How do you grip a protein surface that mixes oil with charge? At this site on the citrate lyase acyl carrier protein of Serratia proteamaculans, nonpolar side chains lie among arginines and acidic residues, along a helix and its neighboring loops. A binder must cover the former without stranding the latter away from water or a partner.

Here is the target: MKIIREAMAGTLESSDVMVRIAPAEGPEHDLLIASSVEKQFGEAIRQTLLQVLQHYQVEPVQVMVDDKGALDCVLRARLETALMRACDNGQLPWGAPNENAE

And here is our starting design, a 66-residue minibinder: QNYDWFLDLVAQVASEAEDGLSGAFKYQRAAFKEMLKHGASEERLANFMEDTLDFIGMYEDWKAAQ

Predicted structure:
């Protein structure tokens, strides 16, 4: 999955999260996390971002997260939406990674 | 508000999508159910539904192009 544009998903409402995606400027992911709940949740949020990015085999990307206390499932859903909006539709994994070999 | 139509639509799309994004659609549906359980505002629910419907539209456009 290659990120070719900026995109966002979510809200800044209580118990929600805003996720912003942009193409990376370098060879590695750039994860910027702000959580209004507790600083210790920043590590859990980072691990969730990495898990989703790995699952979709996302090429280097900039992810900005502004968390207002979202459930983990809400964070994952918002990240997925932002990723889909930011990539070419032909690059989306509509088939599984282990889907039939060509 | 009655969200059964939305939950049913997402479940149908998840069953049609093969292994790749079937899990993502199921996850969108599960996340929406958790938002309902925790009393999310109509604004948050509407925003989430619009996002999920965009996702479904992208899937349908891809499917039509095959």
């Amino acid at each position: 999955m290659k990120i070719i544009r900026e995109a966002m998903a979510g809200t800044l409402e209580s118990s929600d999260v805003m996720v912003r995606i942009a193409p990376a400027e370098g060879p590695e992911h750039d994860l910027l996390i702000a959580s209004s709940v507790e600083k210790q949740f920043g590590e859990a949020i980072r691990q969730t971002l990495l898990q989703v990015l790995q699952h979709y085999q996302v090429e280097p990307v900039q992810v900005m997260v502004d968390d207002k206390g979202a459930l983990d499932c809400v964070l994952r859903a918002r990240l997925e939406t932002a990723l889909m909006r930011a990539c070419d539709n032909g690059q989306l994994p509509w088939g599984a990674p282990n889907e039939n070999a060509e | 508000q009655n969200y059964d139509w939305f939950l049913d639509l997402v479940a149908q799309v998840a069953s049609e999508a093969e292994d790749g994004l079937s899990g993502a659609f199921k996850y969108q549906r599960a996340a929406f159910k958790e938002m309902l359980k925790h009393g999310a505002s109509e604004e948050r629910l509407a925003n989430f539904m619009e996002d999920t419907l965009d996702f479904i539209g992208m899937y349908e456009d891809w499917k039509a192009a095959q």

Every structure and every effect on binding here is a computed estimate, presumably reasonable but not measured.

## Trial 1: Positions 19 and 55

The p.Asp19Gly/p.Phe55Thr variant is predicted to leave this binder far better able to bind the target. In binder helix 3, Phe55 rests against target Met84; threonine keeps that contact and adds target Thr81. In a binder loop, Asp19 has no stable partner, while glycine brushes target Pro93, Gly95 and Pro97.

Binder Gly20 and Trp62 also gain hydrogen bonds to the target backbone, at Pro93 and Gly90 respectively. Smaller residues may let the surfaces settle together, though we cannot divide the credit. This variant becomes the current lead.

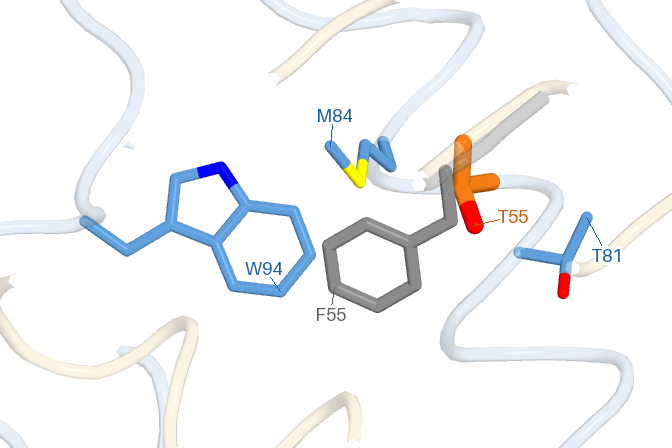
The p.Phe55Thr mutation beside target Thr81, Met84 and Trp94, with the old side chain gray, the new one orange and target residues blue. These views use one predicted model apiece and draw its polar contacts as dashes; some don't hold up in repeat predictions, and the text doesn't count them.

## Trial 2: Positions 43 and 56

Here's the takeaway for p.Glu43Ala/p.Ile56Val: predicted binding deteriorates. Both positions are in binder helix 3. Glu43 sits near the like-charged target Glu13, which alanine only grazes. Neither isoleucine nor valine at 56 makes a lasting target contact.

Removing a repulsion ought to help, so these local contacts do not explain the result. Farther away, binder Tyr27 loses target Cys73 and Arg76, perhaps reflecting a shift in helix packing. We keep neither mutation.

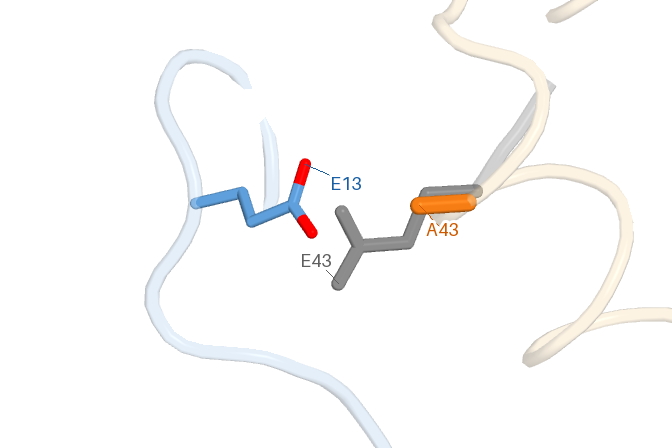
The p.Glu43Ala mutation beside target Glu13.

## Trial 3: Positions 20 and 24

On the matter of p.Gly20Val/p.Ala24Phe, predicted binding improves slightly. In binder helix 2, Gly20 makes backbone hydrogen bonds with target Pro93 and Gly95; valine instead leans on target Tyr56. Binder Ala24 hardly reaches the target, whereas phenylalanine lies across target Glu80, Thr81 and Met84.

The added nonpolar coverage may just outweigh the lost hydrogen bonds, including the one from binder Trp62. Both mutations join the current lead.

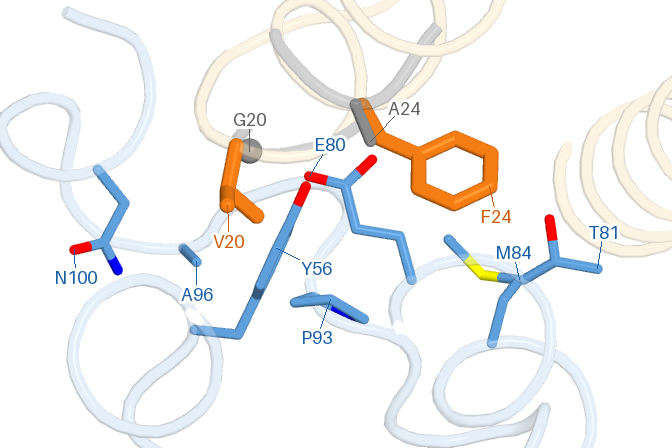
The p.Gly20Val/p.Ala24Phe mutations with target residues including Tyr56, Glu80, Thr81 and Met84.

## Trial 4: Position 48

The p.Phe48Gln variant is expected to leave this binder far less able to bind. Phe48, in binder helix 3, covers target Ala77 and Arg78. Glutamine still touches Arg78 and even hydrogen-bonds to it, but lets go of Ala77.

A ring suits alanine's methyl group and arginine's hydrocarbon stem, and a hydrogen bond apparently cannot replace that fit. Phe48 stays.

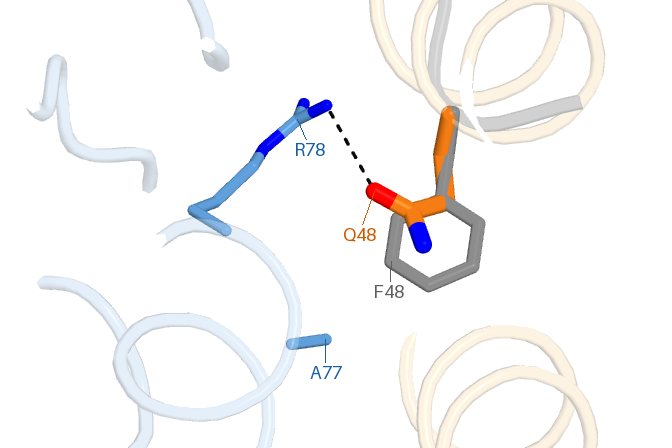
The p.Phe48Gln mutation beside target Ala77 and Arg78.

## Trial 5: Position 21

For p.Leu21Phe, the takeaway is that modelled binding deteriorates slightly. Leu21, in binder helix 2, touches target Met84 and Trp94. Phenylalanine keeps both and adds target Leu92 and Pro93.

Yet along the same binder helix, Phe24 and Gln28 lose contacts with target Thr81, and Tyr27 loses target Ala77. The larger ring may nudge its neighbors out of place. The current lead stands.

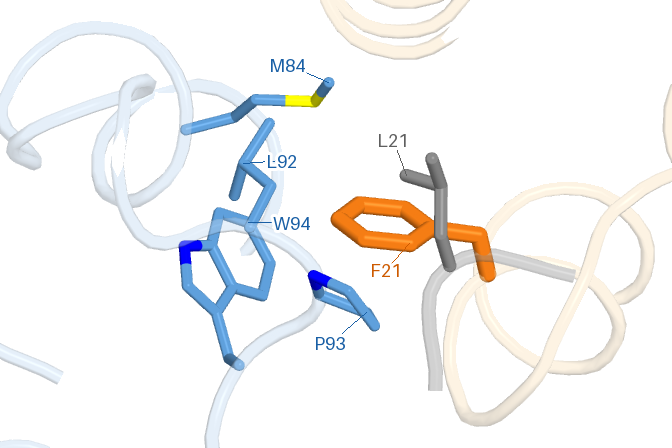
The p.Leu21Phe mutation among target Met84, Leu92, Pro93 and Trp94.

## Trial 6: Positions 28 and 58

As for p.Gln28Asn/p.Met58Gln, predicted binding suffers severely. Gln28, in binder helix 2, hydrogen-bonds to target Glu80, Thr81 and the backbone of Ala77. Met58, in binder helix 3, lies against target Met84 and Arg85.

The variant cannot be placed reliably on the target, so we have no new contacts to inspect. Asparagine may be too short, glutamine too polar, or both. Neither is carried forward.

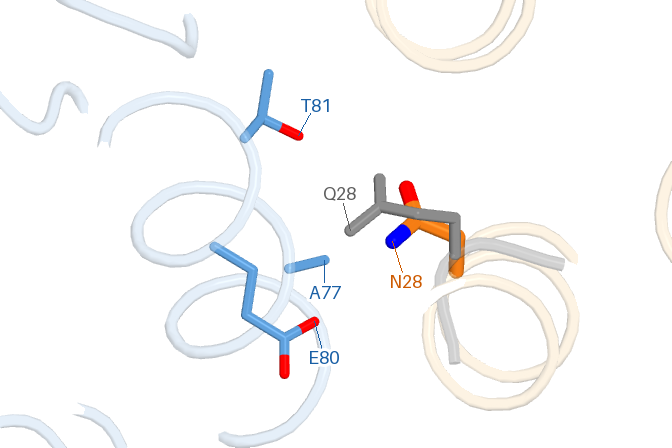
The p.Gln28Asn mutation with target Ala77, Glu80 and Thr81.

## Trial 7: Position 21 again

The p.Leu21Ala variant is predicted to leave this binder better able to bind. Alanine gives up leucine's contact with target Met84, but stays against target Trp94 and forms a backbone-to-backbone hydrogen bond with it. Binder Val20 gains a similar bond with target Ala96, although binder Gln28 loses its bonds to target Glu80 and Thr81.

So alanine outranks leucine, which narrowly outranks phenylalanine. A small side chain plausibly lets the target loop come closer. Ala21 enters the current lead.

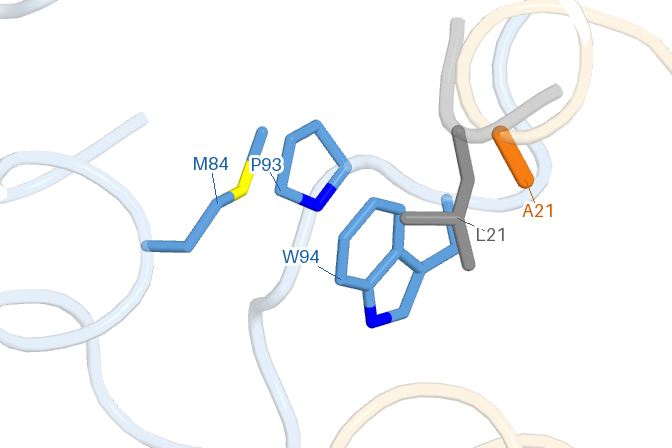
The p.Leu21Ala mutation beside target Met84, Pro93 and Trp94.

## Trial 8: Positions 19 and 59

Here's the takeaway for p.Gly19Thr/p.Tyr59Trp: computed binding holds about steady. Where binder Gly19 only skims the target loop, threonine touches target Gly95 and makes hydrogen bonds with Trp94 and Asn98. At 59, in binder helix 3, either ring meets target Trp94.

Meanwhile, binder Phe24 and Phe25 lose that same tryptophan, so gains and losses may cancel. We keep the current lead.

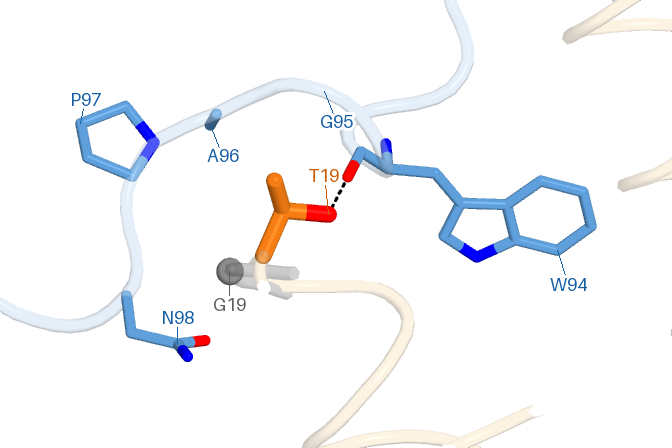
The p.Gly19Thr mutation alongside target Trp94 through Asn98.

## Trial 9: Position 43

On the matter of p.Glu43Arg, predicted binding is essentially unaffected. The swap turns a like-charge pairing with target Glu13 into a salt bridge.

Why no benefit? The contacts do not say, though water and the cost of ordering a long side chain often offset such an attraction. Binder Glu43 stays.

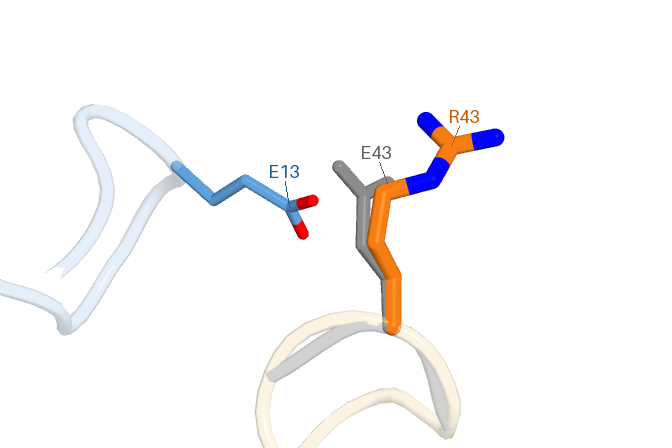
The p.Glu43Arg mutation beside target Glu13.

## Trial 10: Positions 20 and 27

The p.Val20Glu/p.Tyr27Arg variant is expected to bind slightly better. Binder Val20 touches target Tyr56, Pro93, Trp94 and Ala96; glutamate keeps contact with Ala96 and hydrogen-bonds to target His55. Also in binder helix 2, Tyr27 rests on target Cys73 and Arg76, while arginine instead hydrogen-bonds to target Tyr56 and forms a salt bridge with Glu80.

Binder positions 20 and 21 lose their backbone bonds to the target loop, which may limit the gain from these polar pairings. Both mutations pass into the current lead.

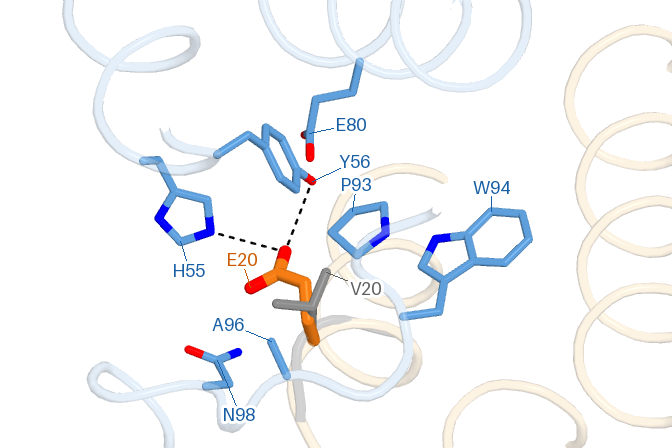
The p.Val20Glu mutation with target residues including His55, Tyr56, Trp94 and Ala96.

## Trial 11: Positions 27 and 34

The takeaway for p.Arg27Lys/p.Glu34Ser is that modelled binding holds roughly steady. Lysine preserves the salt bridge to target Glu80 but not the bond to Tyr56. Further along binder helix 2, Glu34 lies against target Cys73, while serine merely grazes it and Leu71.

Binder Glu20 also gains target Trp94 and Asn98, which may compensate, or a positive charge at 27 may suffice. Neither mutation is kept.

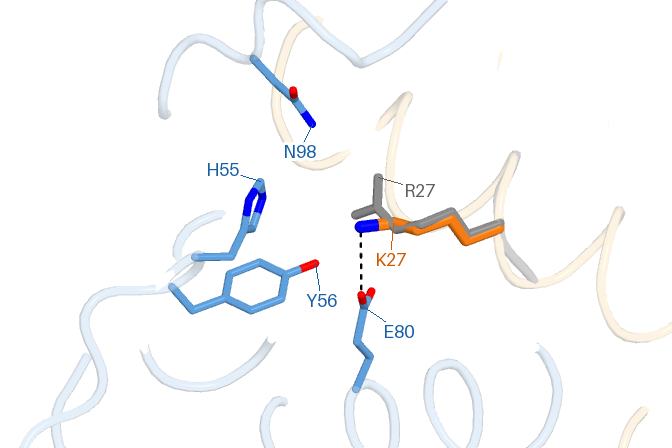
The p.Arg27Lys mutation with target His55, Tyr56, Glu80 and Asn98.

## Trial 12: Position 59

With p.Tyr59Phe, predicted binding is about unchanged. Both rings sit against target Trp94, as tryptophan did earlier, suggesting that the hydroxyl is dispensable. We keep binder Tyr59.

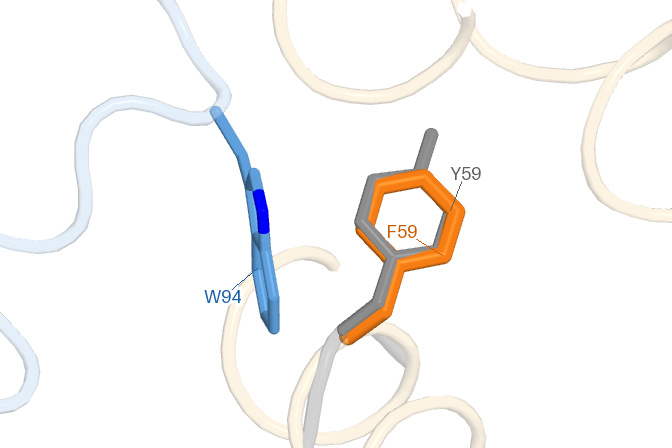
The p.Tyr59Phe mutation beside target Trp94.

## Trial 13: Positions 48 and 58

The p.Phe48Glu/p.Met58Val variant is predicted to leave this binder less able to bind. Glutamate forms a salt bridge with target Arg78 but surrenders the ring's packing against Ala77 and Arg78. Binder Met58 spans target Met84, Arg85 and Trp94; the shorter valine reaches only Trp94.

Lost nonpolar contact is a likely cause, consistent with glutamine at 48, though either mutation could contribute. The current lead is unchanged.

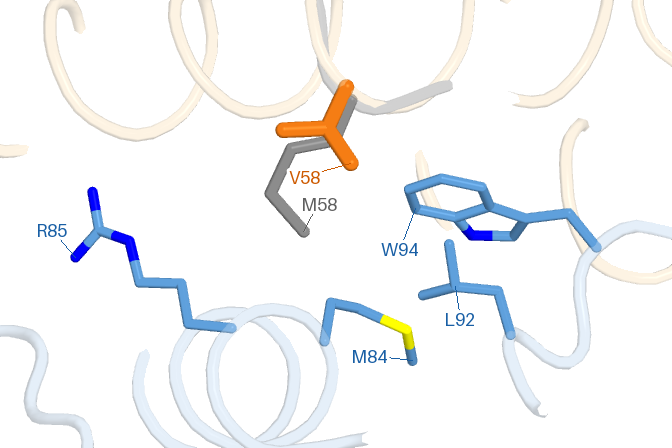
The p.Met58Val mutation among target Met84, Arg85, Leu92 and Trp94.

## Trial 14: Positions 17 and 24

Here's the takeaway for p.Ala17Ser/p.Phe24Leu: computed binding deteriorates. Binder loop position 17 has no consistent target partner either way. Binder Phe24 bridges target Glu80, Met84 and Trp94, while leucine retains only Met84.

Losing the broad ring seems the likelier cause, although the pairing prevents certainty. We adopt neither mutation.

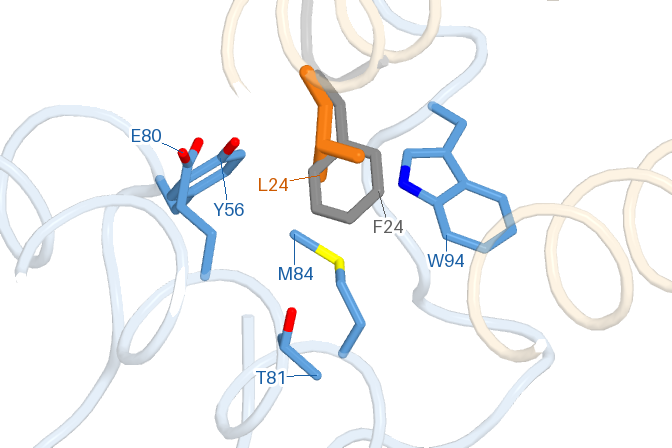
The p.Phe24Leu mutation among target Tyr56, Glu80, Thr81, Met84 and Trp94.

## What this target wants

The best design overall comes from trial 10, with a confidently modelled interface and predicted binding far better than at the start. It carries p.Asp19Gly/p.Gly20Glu/p.Leu21Ala/p.Ala24Phe/p.Tyr27Arg/p.Phe55Thr.

Here is its sequence: QNYDWFLDLVAQVASEAEGEASGFFKRQRAAFKEMLKHGASEERLANFMEDTLDTIGMYEDWKAAQ

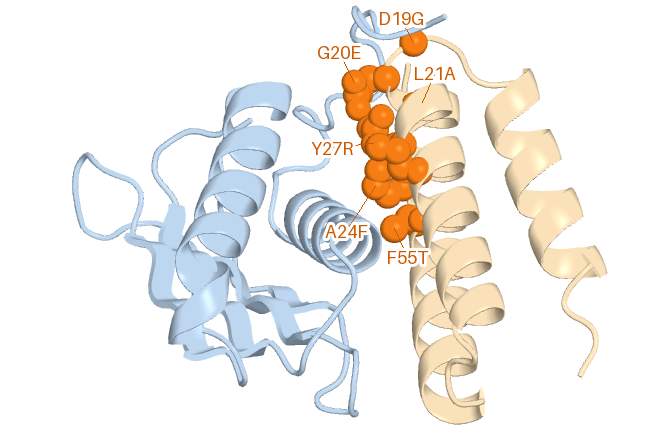
The whole final complex, with the target pale blue, the binder pale orange and side chains that differ from the start as orange spheres.

The predictions favor nonpolar coverage with matched polar partners. The clearest preferences, from single mutations, are for phenylalanine at binder 48, over target Ala77 and Arg78, and a small residue at binder 21, beside target Trp94. Binder 59 appears to tolerate different aromatic rings.

Paired mutations suggest, less firmly, that the binder benefits from Gly19 with Thr55, a broad ring at 24, glutamine's reach at 28, methionine at 58, and Glu20 with a positive residue at 27. Binder Arg44 pairs with target Asp16, binder Asp51 and Asp54 with target Arg85, and binder Trp62 lies against the target's Trp94 loop, though no trial tests these positions.

What the predictions disfavor is bulk at binder 21, polar replacements at 48, and probably trimming 24, 28 or 58. On this surface, a new hydrogen bond or salt bridge is no guarantee of better predicted binding, especially when it costs a well-placed ring.